# Mutating a nanobody against ComFB

The target is the late competence development protein ComFB from Clostridium.

Target sequence: MYNVINYMEIWVNEYMDVLLERSGGCKCDNCKRDIFTLSLNNLKPCYVATPIGNIMARLESTKQQFETDIIVEITKAINKINSNPNH

Starting nanobody, numbered sequentially along the chain: EVQLLESGGGEVQPGGSLRLSCAASGFIFSFLSMSWYRQAPGKQREWVSTIRPLNITDYAESVKGRFTISRDNAKNTLYLQMSSLRAEDTAVYYCARKQYLGGLPGGGYSLVWGQGTLVTVKP

All structures, and all judgments of whether binding rises, falls or holds, are computed rather than measured.

## Design 1: L54N + G103V

Binder Leu54, in CDR2, rests against target Tyr15, while Gly103, in CDR3, hydrogen-bonds through its backbone to target Asn13. The calculation strongly disfavors the pair, so the starting design remains the current lead. No reliable binding pose emerges. Polar asparagine may suit the aromatic ring poorly, or valine may restrict the loop.

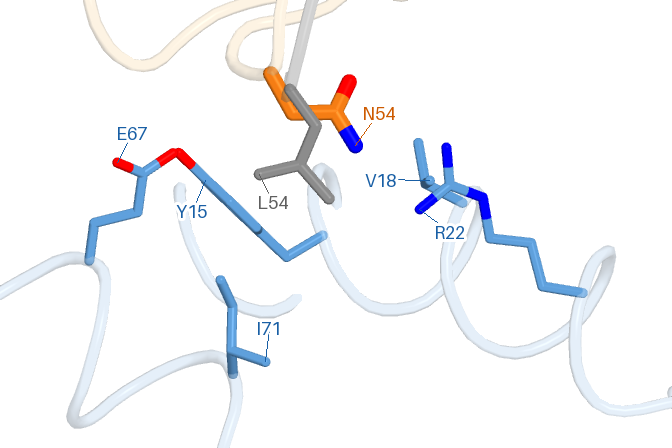
L54N overlaid on the earlier pose, with the old side chain gray, the new one orange, and target residues including Tyr15 and Val18 blue. Each close-up shows one of several predicted models, with close polar atoms joined by dashes; only those that persist from model to model count as bonds in the text.

## Design 2: F27S + S33D

In CDR1, Phe27 grazes target Tyr7, Ile52 and Met56, and Ser33 hydrogen-bonds to target Glu14 through both backbone and side chain. This design is expected to reduce affinity sharply. It cannot be placed on the target with confidence. Repulsion between the new aspartate and Glu14 is plausible, though F27S may contribute.

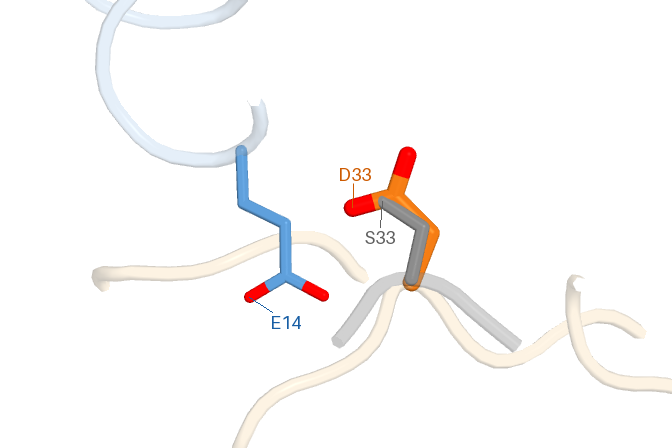
S33D beside target Glu14.

## Design 3: I28L + G103M

Binder Ile28, in CDR1, lies against target Tyr7, Trp11, Met56 and Leu59, and its backbone bonds to Tyr7. Gly103 has its backbone bond to target Asn13. Predicted affinity is essentially unchanged, and neither mutation is kept. Leu28 covers the same patch plus target Ile52, and Met103 meets target Glu9. The added packing may offset the loss of the backbone bonds.

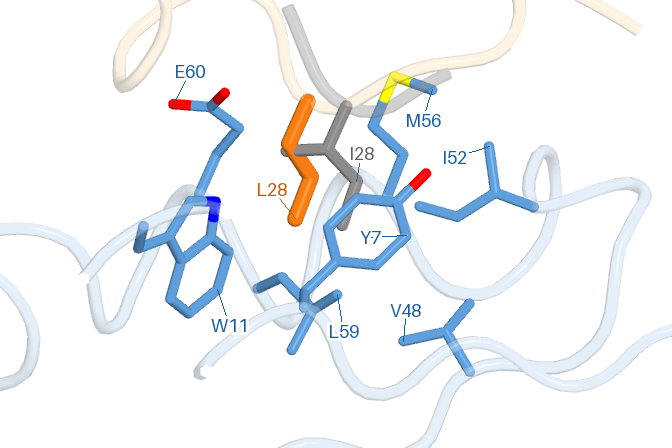
I28L among target residues including Tyr7, Trp11, Ile52, Met56 and Leu59.

## Design 4: G26D + P53I

Gly26 in CDR1 only brushes target Ile52, and Pro53 in CDR2 sits against target Glu14 and Tyr15. The pair is disfavored by the calculation and dropped. Asp26 finds no stable partner. Ile53 additionally reaches target Val18, but binder Ile28 loses its bond to target Tyr7 and its packing against Trp11 and Leu59, which may outweigh that gain.

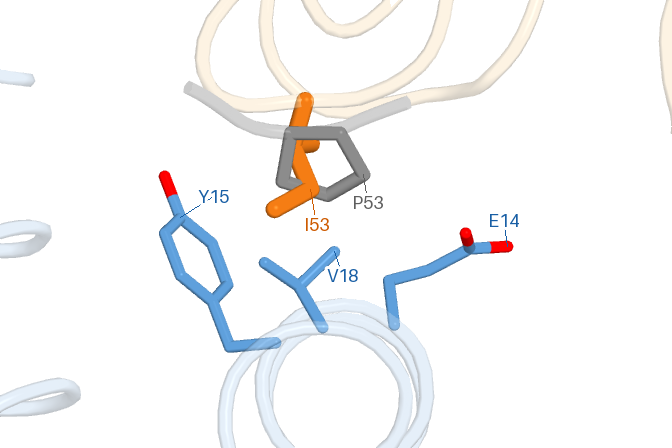
P53I with target Glu14, Tyr15 and Val18.

## Design 5: I28M + L32K

Binder Ile28 occupies the hydrophobic patch around target Trp11, and Leu32, also in CDR1, leans on target Glu14. A large drop in affinity is expected, so the current lead stands. With no dependable pose, contacts cannot explain the result or show which mutation is responsible.

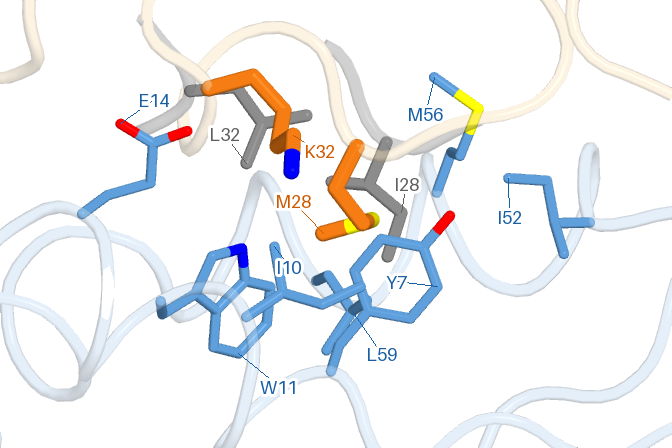
I28M + L32K overlaid on the earlier pose, near target Tyr7, Ile10, Trp11 and Glu14.

## Design 6: L32N + L54I

Binder Leu32 and Leu54 contact target Glu14 and Tyr15, respectively. The calculation heavily disfavors these replacements, and both are discarded. The pose is again uncertain. A shorter polar residue at 32 or a differently branched one at 54 might fit this helix less closely.

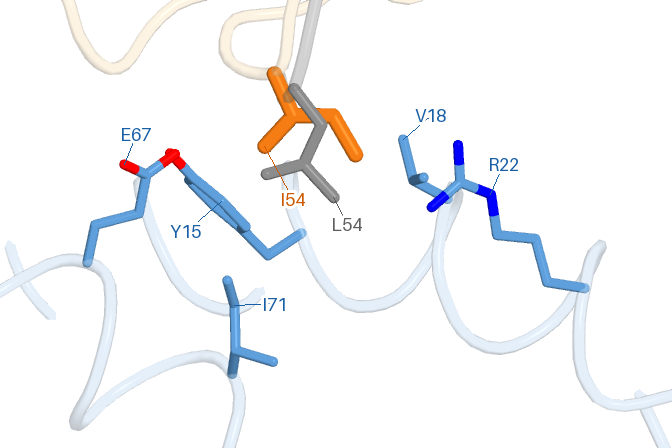
L54I overlaid on the earlier pose, near target Tyr15, Val18 and Ile71.

## Design 7: I28Y + G106P

Binder Ile28 touches target Tyr7, Trp11, Met56 and Leu59, whereas Gly106 in CDR3 has no lasting contact. The pair is expected to enhance affinity and becomes the current lead.

Tyr28 keeps those contacts, packs against target Glu60, and hydrogen-bonds to its side chain and to the backbone of Leu59 and Glu60. Pro106 settles against target Arg33 and Phe36. Binder Pro105 leaves Phe36, and Gly107 replaces Gly103 in bonding to target Asn13. Tyrosine plausibly suits a hydrophobic patch with a polar rim, and proline may stiffen the loop, but their contributions cannot be separated.

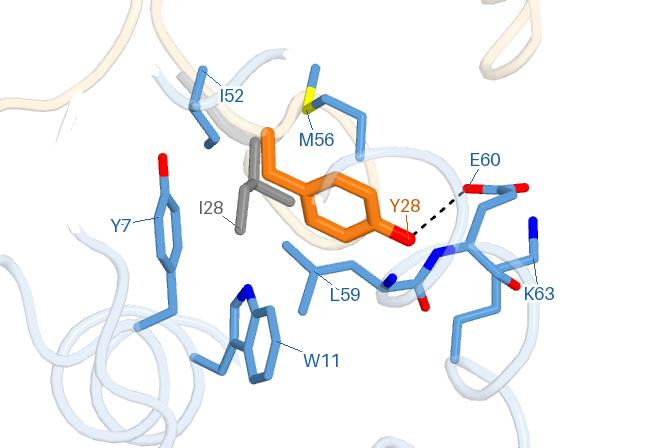
I28Y among target residues including Tyr7, Trp11, Leu59 and Glu60.

## Design 8: F29L + L104S

Neither Phe29 in CDR1 nor Leu104 in CDR3 touches the target consistently. The mutations are expected to reduce affinity and are not kept. Leu29 still has no partner, and Ser104 just skims target Arg33. Binder Tyr28 loses packing against target Tyr7 and Trp11, and binder Ser30 its bond to target Glu60, suggesting an indirect effect on loop shape.

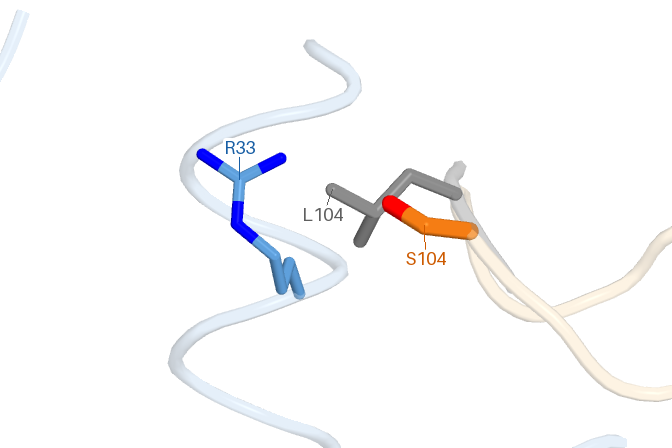
L104S near target Arg33.

## Design 9: Y28I + P106Y

Binder Tyr28 spans the hydrophobic patch and target Glu60, while Pro106 contacts target Arg33 and Phe36. The calculation finds little difference, leaving the current lead in place. Ile28 retains target Tyr7, Trp11 and Met56. Tyr106 lies against target Asp29 and Arg33 and bonds to the Asp29 backbone. New packing by binder Pro53 and Leu104 may help balance losses at binder positions 28, 30 and 100.

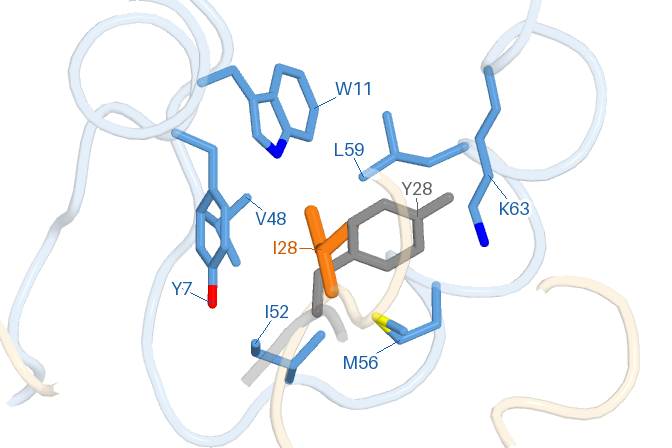
Y28I among target residues including Tyr7, Trp11 and Met56.

## Design 10: Y28L + I56W

Binder Tyr28 hydrogen-bonds to target Tyr7, Leu59 and Glu60, and Ile56 in CDR2 touches target Val18. This combination is disfavored by the calculation and set aside. Leu28 packs without hydrogen bonds, and Trp56 extends to target Arg22. Binder Ser30 loses its bond to target Glu60, and binder Arg52 its salt bridge to target Glu21. The extra bulk apparently does not repay the lost polar contacts.

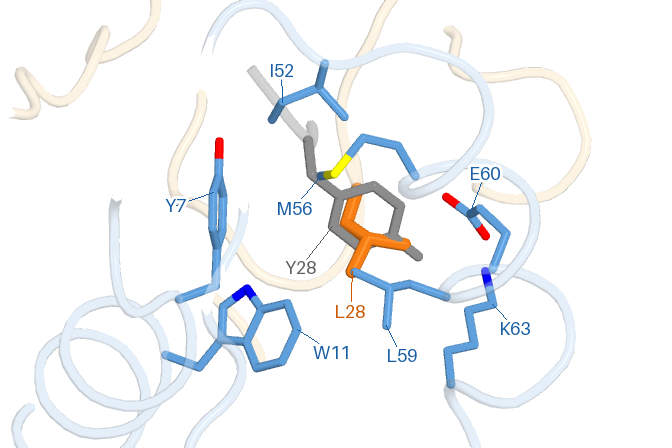
Y28L among target residues including Trp11, Met56, Leu59 and Glu60.

## Design 11: P53V + P105Y

Binder Pro53 contacts target Glu14 and Tyr15, and Pro105 in CDR3 now rests on target Asp29. Affinity is expected to hold steady, and the current lead is retained. Val53 keeps the same partners, suggesting that another small nonpolar residue can serve here. Tyr105 reaches target Arg33 as binder Pro106 leaves it, and binder Gly107 loses its bond to target Asn13.

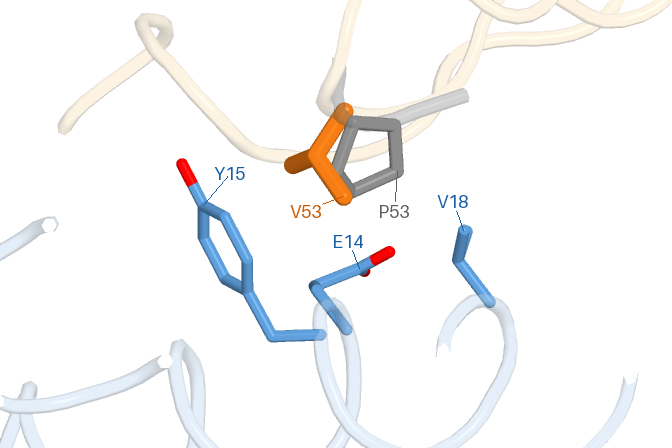
P53V with target Glu14, Tyr15 and Val18.

## Design 12: F31I + S33G

Phe31 in CDR1 nestles among target Trp11, Tyr15, Lys63 and Glu67, while Ser33 bonds to target Glu14. The calculation strongly disfavors the design, which is dropped. The nanobody shifts, leaving Ile31 without stable contact, Gly33 hardly reaching Glu14, and Tyr28 away from target Trp11 and Leu59. Removing the ring and the hydroxyl together probably unseats CDR1.

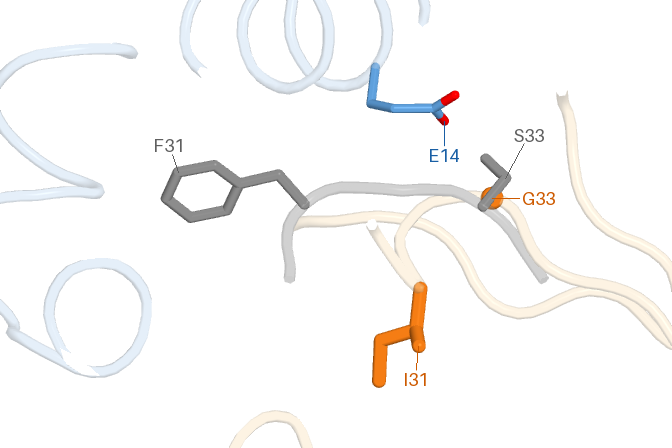
F31I + S33G near target Glu14, with the old binder overlaid on the new pose.

## Design 13: S33N

Binder Ser33 engages target Glu14 with its backbone and hydroxyl. This mutation alone is expected to reduce affinity greatly, so serine stays. Asn33 keeps the backbone bond, but its side chain merely rests against Glu14. In CDR3, Pro106 loses target Arg33 and Phe36, and Gly107 its bond to target Asn13. Consistent with the aspartate and glycine designs, this site seems to need a small hydrogen-bond donor.

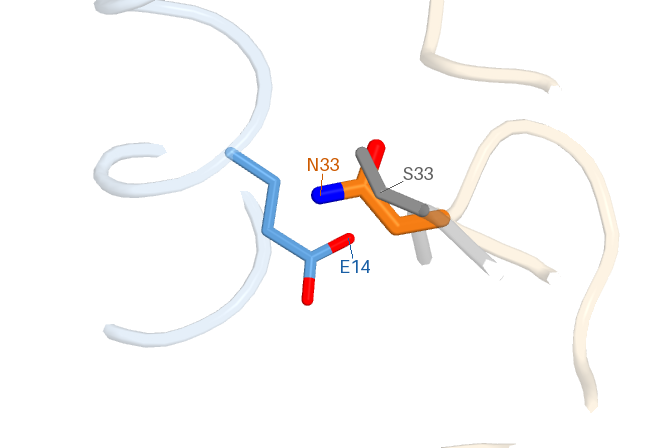
S33N beside target Glu14.

## Design 14: K98R

Lys98 in CDR3 forms a salt bridge with target Asp17. Arginine is favored by the calculation, and this design becomes the current lead. Arg98 bridges to both target Glu14 and Asp17, and binder Arg52 also gains a bridge to Asp17. The broad guanidinium group likely spans acids a helical turn apart more easily than lysine's amine.

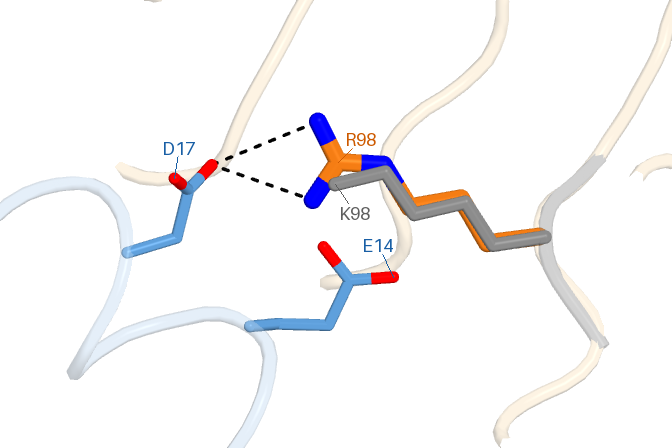
K98R with target Glu14 and Asp17.

## Design 15: F27I + F31Y

Binder Phe27 lightly touches target Tyr7, Ile52 and Met56, and Phe31 sits among target Trp11, Tyr15, Lys63 and Glu67. Reduced affinity is expected, and neither mutation is carried forward. Ile27 lies against Tyr7, while Tyr31 gains target Phe66 but loses Trp11 and Lys63. Binder Tyr28 also loses packing against Tyr7 and Trp11. Either mutation may nudge CDR1 off the hydrophobic patch.

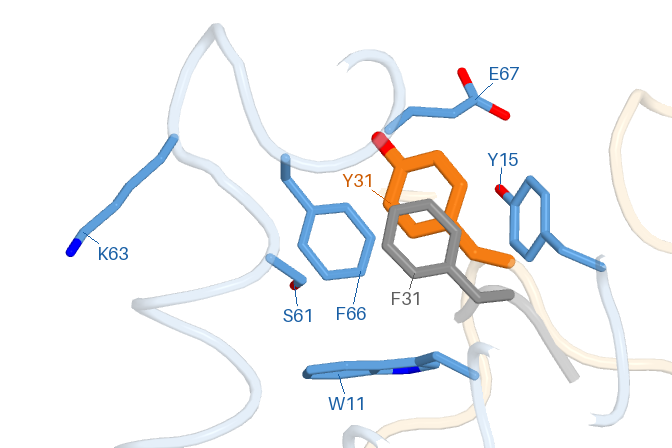
F31Y among target residues including Trp11, Tyr15, Phe66 and Glu67.

## Design 16: L32R + R52K

Binder Leu32 leans on target Glu14. Arg52 in CDR2 forms salt bridges with target Asp17 and Glu21 and touches Val18. The pair is expected to enhance affinity and becomes the current lead.

Arg32 lies along target Ile10 and Glu14 and forms a salt bridge with Glu14, which binder Arg98 gives up. Lys52 keeps Asp17 and Val18 but releases Glu21, and binder Tyr28 loses its backbone bond to target Tyr7. Arginine's combination of packing and charge may help at 32, though neither mutation is tested alone. Charge may not suffice, since lysine there is strongly disfavored alongside I28M.

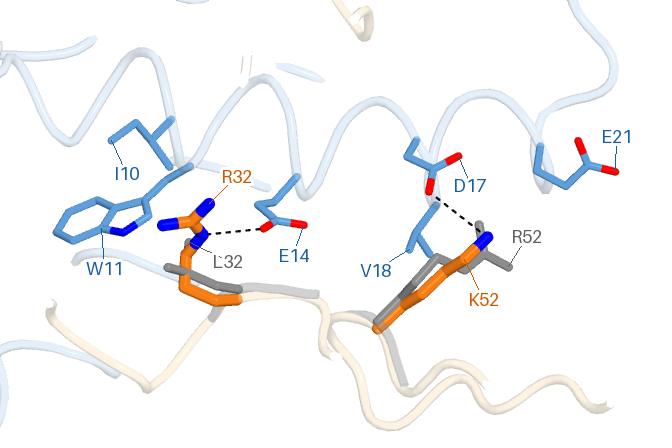
L32R + R52K with target residues including Ile10, Glu14, Asp17, Val18 and Glu21.

## What ComFB wants from a binder

Design 16 is the best overall, carrying I28Y + L32R + R52K + K98R + G106P. The calculation favors it far above the start and models its interface with confidence.

Final sequence: EVQLLESGGGEVQPGGSLRLSCAASGFYFSFRSMSWYRQAPGKQREWVSTIKPLNITDYAESVKGRFTISRDNAKNTLYLQMSSLRAEDTAVYYCARRQYLGGLPPGGYSLVWGQGTLVTVKP

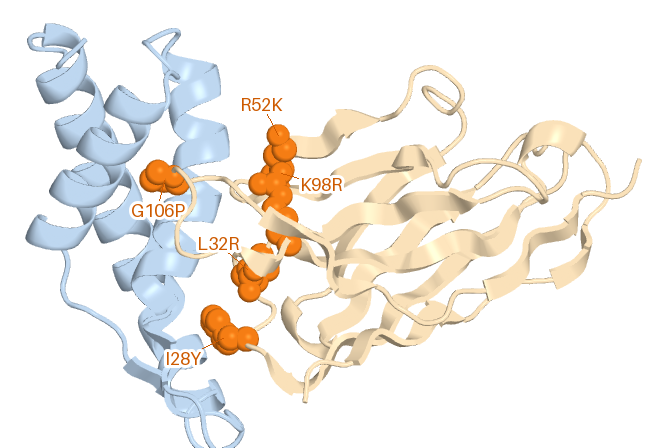
The final complex, with the target pale blue, the binder pale orange, and side chains that differ from the start as orange spheres.

The predictions favor a binder that meets target Glu14 and Asp17 with hydrogen-bond donors and positive charge. Binder Arg32, Ser33 and Tyr100 surround Glu14, while Lys52 and Arg98 pair with Asp17. Serine at 33 and arginine at 98 have the clearest support, because single mutations test them.

Around target Trp11, the predictions favor phenylalanine at binder position 31 and a large hydrophobic residue at 28, where tyrosine can join Ser30 in bonding to target Glu60. Nonpolar binder residues at 53, 54 and 56 cover target Tyr15 and Val18, and a ring at 106, proline in the best design, meets the helix bearing target Arg33.

The predictions argue against replacing binder Ser33 and, on evidence from paired mutations only, against changing Phe31 or Leu54. Added contacts elsewhere are not expected to help when CDR1 loses its hold on target Trp11.